# Nanobody substitutions against Retrotransposon Gag-like protein 8C

The surface that this nanobody covers on human Retrotransposon Gag-like protein 8C is built from helices and loops, with acidic side chains lying beside nonpolar ones. Every structure and effect described here is predicted, and none comes from measurement.

Target sequence: MDGRVQLIKALLALPIRPATRRWRNPIPFPETFDGDTDRLPEFIVQTGSYMFVDENTFSSDALKVTFLITRLTGPALQWVIPYIKKESPLLNDYRGFLAEMKRVFGWEEDEDF

Starting nanobody: EVQLVESGGGLVQPGGSLRLSCAASGFTISDGFMSWVRQAPGKGLEWIGRITIPGVTKYNPSLKSLVTISRDNSKNTLYLQMNSLRAEDTATYYCAKSLRPRGGRENRLRGLDYWGQGTTVTVSS

In silico complex, binder last:
């Protein structure tokens, strides 16, 4: 009985031959964000969805924030540069980084229930 | 107390240029979103554009080529530069402040909580 449970656990833990060369994220690659307030909700949904389905790549807050930064262009990229230079703690805090983006680029809280 | 005072309106010839000012007091102008809005005689409010906390501007697509929004944080003043003015640009021009920044697809006039008294621009020969 214990042996069957261990076998099942071992089978579930076995790495299936990775399809990393063939696997593709089903979520479209997120568009860039240039600081347009009207596009910030779409940016957050697109980047969040893209990262959600790929936990292996996006395994830490630092990696998630770095990914967000790679999607910034123009004024939004210029805005983030001081945070990088000062090594802001927000670079390791995904939720905190999103909150700062919402504060500075504009976001009406849809959670005001 | 939040106050917004527009100035710089007046008579201008077609094709001319004008810079409007909005002096802010009771808050730091770079701590929130600021907008310009206008109202032509007998017409409704028309959103011109806004500037965000980092200084990113967005404009009404129909006015984008004619206007530039800027600010001078040392003077706590918002500016609207208007070029190539036409008679249809005759209006009262207002600056406005949002208490809560708004994102999404519809935030032109929504959430403008404080308004100035306006300054009148007349474009006439």

Numbering runs sequentially along each chain, not by an antibody scheme, and residues belong to the binder unless marked as the target's. Each mutant is compared with the parent sequence, the best design so far. The starting design has no reliable placement on the target, so the contacts of its binding loops (CDR1, CDR2 and CDR3) are unknown.

## T52S+G104W

Q: With T52S in CDR2 and G104W in CDR3, is the binder predicted to become less sticky?

A: No, about equally sticky. Trimming a methyl group and adding a large ring leave the placement uncertain, and the parent sequence stays.

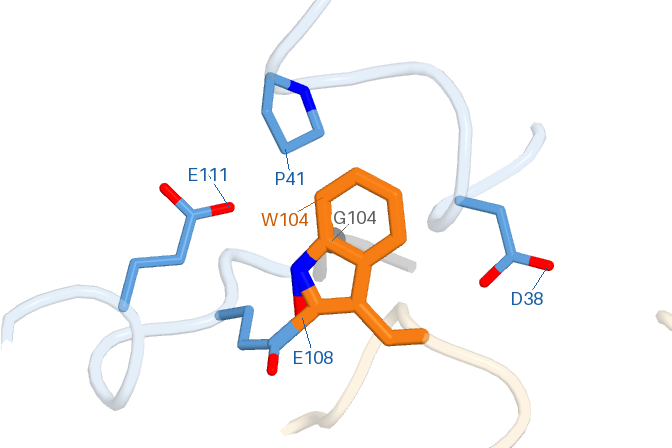
G104W near target D38, P41, E108 and E111, with the old binder laid onto the new pose (old side chain gray, new one orange, target residues blue). These views use one predicted model apiece and draw its polar contacts as dashes; the discussion ignores those that don't recur across predictions.

## F33Y+P54K+K58E

Q: Is F33Y in CDR1, with P54K+K58E in CDR2, predicted to strengthen or weaken binding?

A: It is predicted to weaken it. A hydroxyl, a new positive charge and a charge reversal arrive together, so none can be blamed alone.

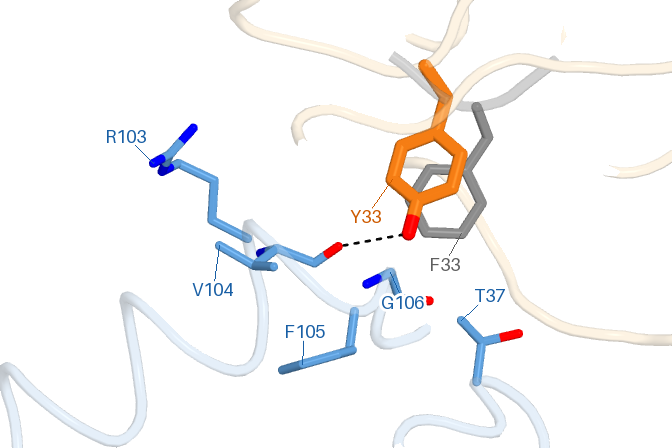
F33Y beside target T37 and R103 to G106.

## K58N+R102G

Q: Would K58N in CDR2 and R102G in CDR3 tighten or loosen the modelled grip?

A: Neither, likely. Removing these two positive charges makes little difference to a binder that still has no clear placement.

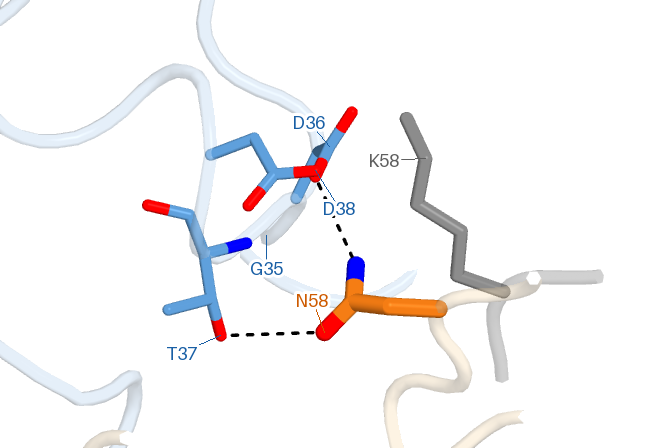
K58N beside target G35 to D38.

## P54L+G104H

Q: Should the mutant with P54L in CDR2 and G104H in CDR3 bind worse than the parent sequence?

A: Yes, it is predicted to bind worse. Both positions gain bulk, but there are no dependable contacts to explain the loss.

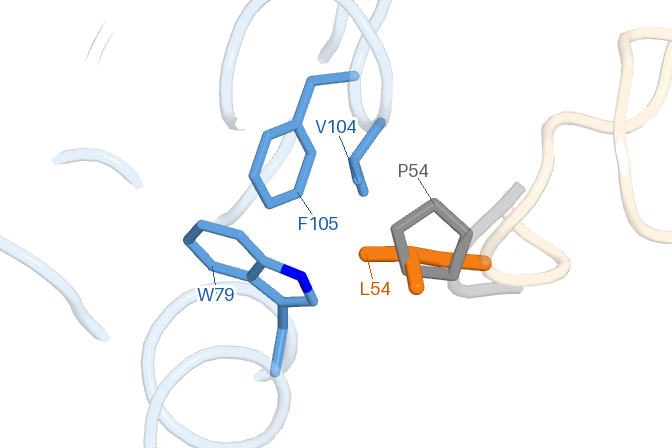
P54L with target W79, V104 and F105.

## K58R+R110H

Q: Tighter or looser predicted binding after K58R in CDR2 and R110H in CDR3?

A: Looser. Position 58 keeps its charge while 110 largely loses it, though the unsettled pose leaves the cause open.

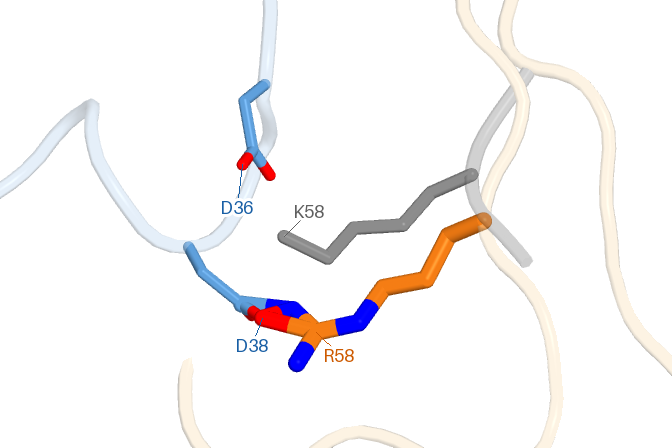
K58R with target D36 and D38.

## P54D+R105K

Q: Should P54D in CDR2 with R105K in CDR3 be considered a gain-of-binding mutant?

A: No, it loses predicted binding. An acid in place of proline is the more drastic substitution, but its effect is not isolated and the placement remains unclear.

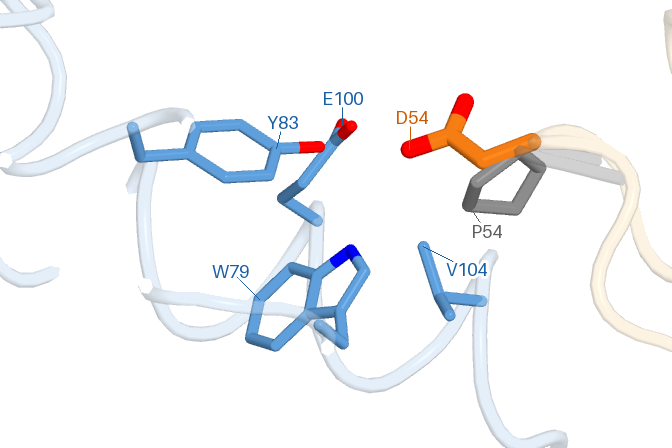
P54D near target W79, Y83, E100 and V104, with the old binder overlaid on the new pose.

## F33S+R50N

Q: With F33S in CDR1 and R50N in CDR2, does the modelled binder become less sticky?

A: Yes, slightly. It gives up an aromatic ring and a positive charge, with no trustworthy pose to show which matters.

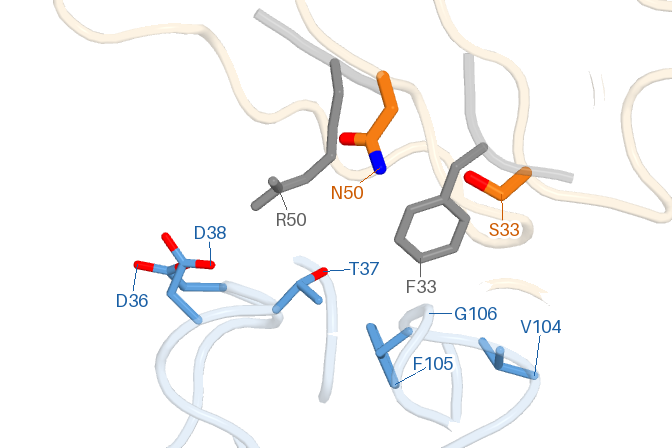
F33S+R50N among target D36 to D38 and V104 to G106.

## V56N+G104H

Q: Is V56N in CDR2, with G104H in CDR3, expected to strengthen or weaken binding?

A: It is expected to weaken it, and the starting design remains the parent sequence. Both mutants containing G104H fare worse, but each has a second substitution and neither finds a clear placement.

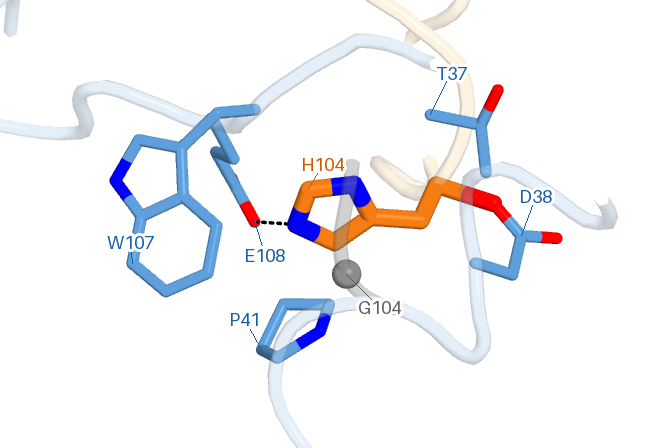
G104H near target T37, D38, P41, W107 and E108.

## P101V

Q: Would P101V, alone in CDR3, tighten or loosen the modelled grip?

A: Tighten it, and this mutant becomes the parent sequence. The binder now takes a definite pose, with V101 against target G106. Valine frees the backbone from proline's ring and restores an amide hydrogen, which probably helps CDR3 lie along the target loop.

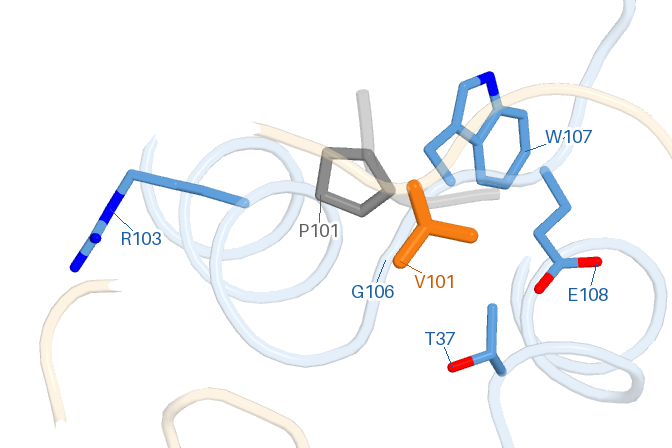
P101V with target T37, R103 and G106 to E108.

## F33N+P54W+G104K

Q: F33 rests on target F105 and G106, P54 sits against target W79, V104 and F105, and G104 has no steady partner. Should F33N+P54W+G104K bind worse than the parent sequence?

A: Yes, far worse in the prediction, and the defined pose is lost. Tryptophan may overfill the space at 54, while asparagine removes a nonpolar surface at 33, though their effects cannot be separated.

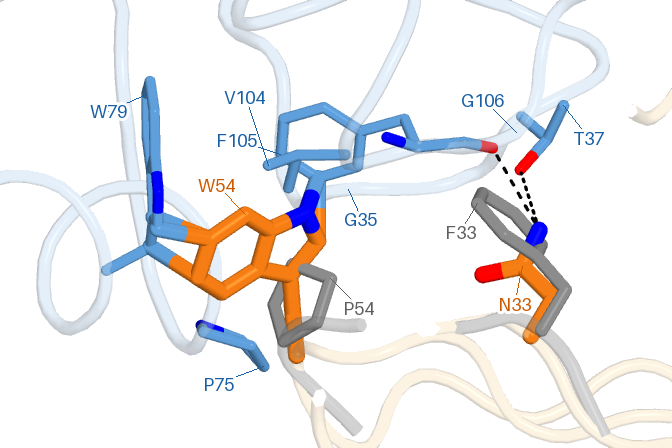
P54W and F33N near target P75, W79 and V104 to G106, with the old binder overlaid on the new pose.

## F33L

Q: Tighter or looser predicted binding after F33L, which replaces the CDR1 ring lying on target F105 and G106?

A: Neither, really, so it is not kept. L33 only grazes target G106, but T52 now meets target F105, I53 forms a backbone hydrogen bond with target V104, and R100 leans on target E108. These gains may offset the lost ring.

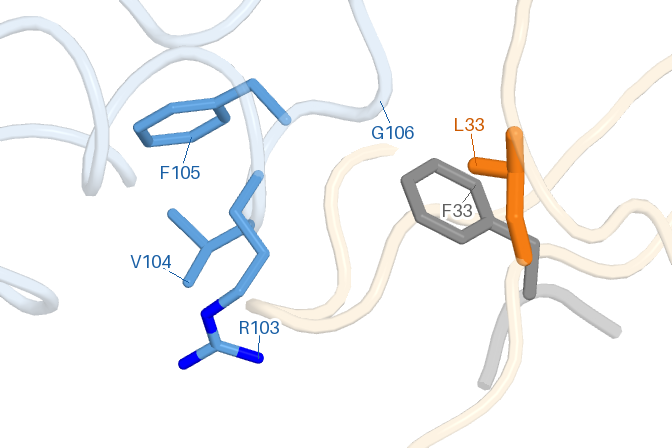
F33L beside target R103 to G106.

## F33H+R100G+R105S

Q: F33 contacts target F105 and G106, while in CDR3, R100 has no stable contact and R105 brushes target D38 and E108. Should F33H+R100G+R105S count as a gain-of-binding mutant?

A: No, predicted binding is about unchanged, and the parent sequence stays. The pose shifts, and H33 hydrogen-bonds to the backbone of target R103 while resting on target V104 to G106. The G100 backbone bonds to target E108, the V101 backbone bonds to target G106 and E108, and R102 meets target D110. S105 has no lasting partner. Losing two arginines near an acidic surface may cancel the gains.

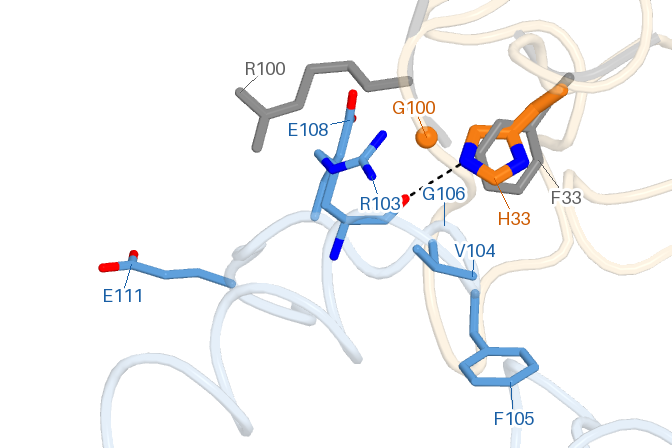
F33H and R100G with target R103 to G106, E108 and E111.

## I53P+V101P

Q: I53 in CDR2 lies against target V104, and V101 against target G106. With I53P+V101P, is the binder predicted to become less sticky?

A: Yes, less sticky, and its placement becomes uncertain again. Undoing the helpful P101V could be enough to explain this, although proline at 53 also removes a backbone hydrogen-bond donor.

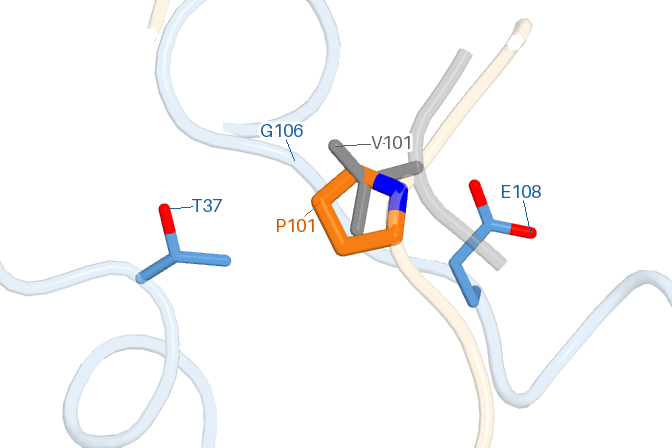
V101P with target T37, G106 and E108.

## F33H+T52V+R102G

Q: F33 sits on target F105 and G106, T52 skims target T37, V104 and F105, and R102 has no steady partner. Is F33H+T52V+R102G predicted to strengthen or weaken binding?

A: It is predicted to strengthen it slightly, and all three substitutions carry forward. H33 hydrogen-bonds to the backbone of target R103 and contacts target V104 and G106. V52 settles on target F105, and G102 lightly touches target G106 to E108. Swapping threonine's hydroxyl for a methyl plausibly suits the aromatic neighbour, but the new hydrogen bond or a more flexible CDR3 could also contribute.

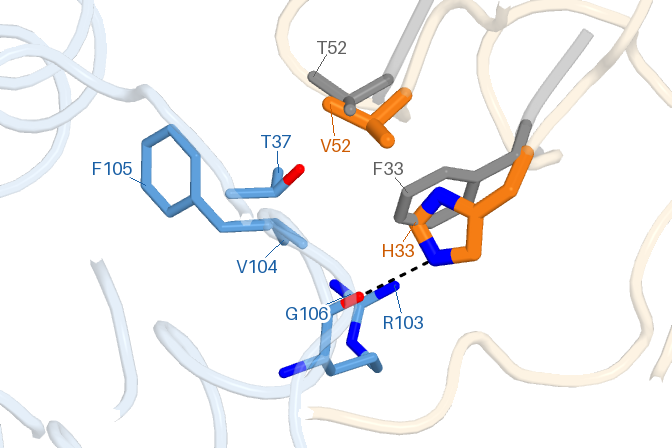
F33H and T52V with target T37 and R103 to G106.

## H33W+V56M

Q: H33 bonds to the backbone of target R103 and touches target V104 and G106, while V56 rests on target G35 and P75. Should H33W+V56M bind worse than the parent sequence?

A: Yes, it is predicted to bind far worse, and no reliable pose remains. Both replacements are larger and may crowd the interface, and tryptophan may be unable to reproduce histidine's hydrogen bond.

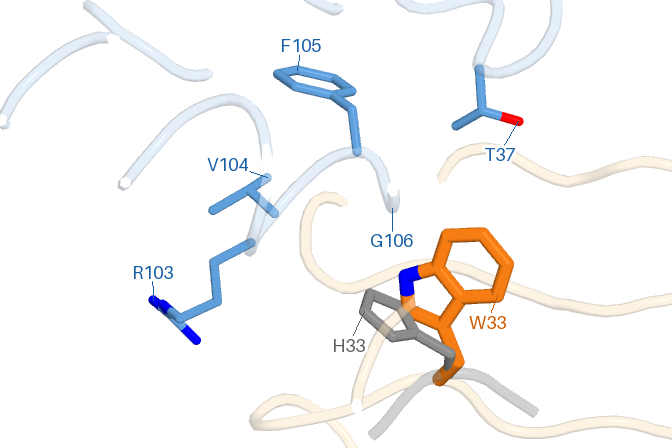
H33W with target T37 and R103 to G106.

## P54A+G103P

Q: P54 nestles against target W79, V104 and F105, and G103 in CDR3 just reaches target P41 and W107. Tighter or looser predicted binding after P54A+G103P?

A: Much tighter, making this the parent sequence. A54 keeps the same neighbours and adds a backbone hydrogen bond with target V104, probably through the amide hydrogen that proline lacks. P103 presses on target D38, P41 and W107. Elsewhere, V56 reaches target F105, the G104 backbone bonds to target D38, and R105 forms a salt bridge with target D110, while R50 loses its bridge to target D38. Either substitution, or both, could drive the gain.

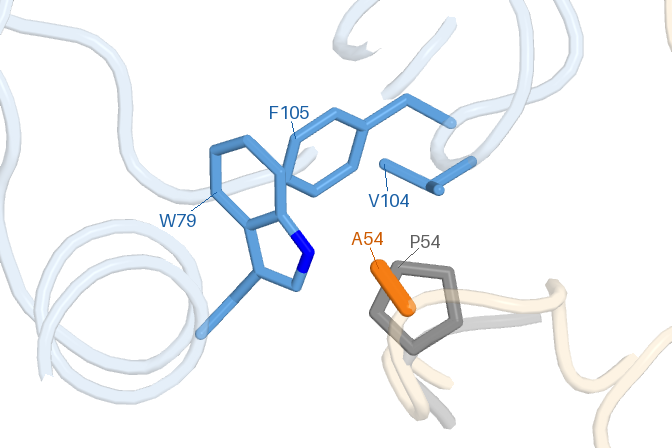
P54A with target W79, V104 and F105.

## P103G+G104R

Q: P103 lies on target D38, P41 and W107, and the G104 backbone bonds to target D38. Should P103G+G104R be considered a gain-of-binding mutant?

A: Yes, it gains predicted binding and is kept. The local contacts do not explain why, since G103 only grazes target W107 and E111, and R104 has no steady partner. Extra positive charge near an acidic surface is one possible reason.

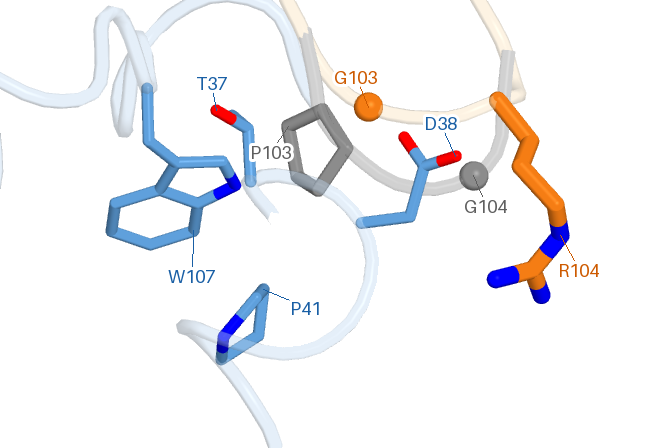
P103G+G104R with target T37, D38, P41 and W107.

## What this target wants from a binder

The best design carries F33H+T52V+P54A+P101V+R102G+G104R. It is predicted to bind far better than the start, with a confidently modelled interface.

Final nanobody: EVQLVESGGGLVQPGGSLRLSCAASGFTISDGHMSWVRQAPGKGLEWIGRIVIAGVTKYNPSLKSLVTISRDNSKNTLYLQMNSLRAEDTATYYCAKSLRVGGRRENRLRGLDYWGQGTTVTVSS

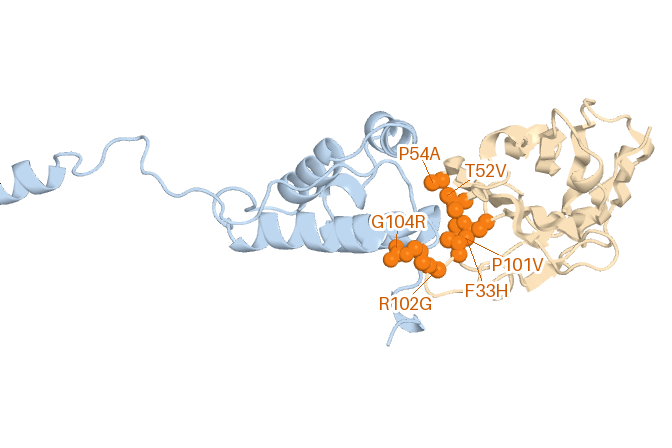
The whole final complex, with the target pale blue, the binder pale orange and the side chains that differ from the start as orange spheres.

The predictions favor a binder that hydrogen-bonds to the target backbone from R103 to G106. The H33 side chain reaches target R103, the I53 and A54 backbones pair with target V104, and the V101 and G102 backbones pair with target G106. Only valine at 101 shows its benefit as a lone substitution.

Around these bonds, they favor nonpolar side chains of modest size in CDR2: V52 on target F105, I53 on target V104, A54 against both of those and target W79, and V56 on target G35, P75 and F105.

Positive side chains appear to suit the acidic edges. K58 forms salt bridges with target D36 and D38, R108 with target D38, and R105 with target D112. R100 lies against target E108, and R50 hydrogen-bonds to target T37.

The predictions disfavor proline at 101. With less certainty, because these substitutions come in combinations, they also argue against proline at 53, bulky or charged residues at 54, tryptophan or small polar residues at 33, and asparagine or methionine at 56.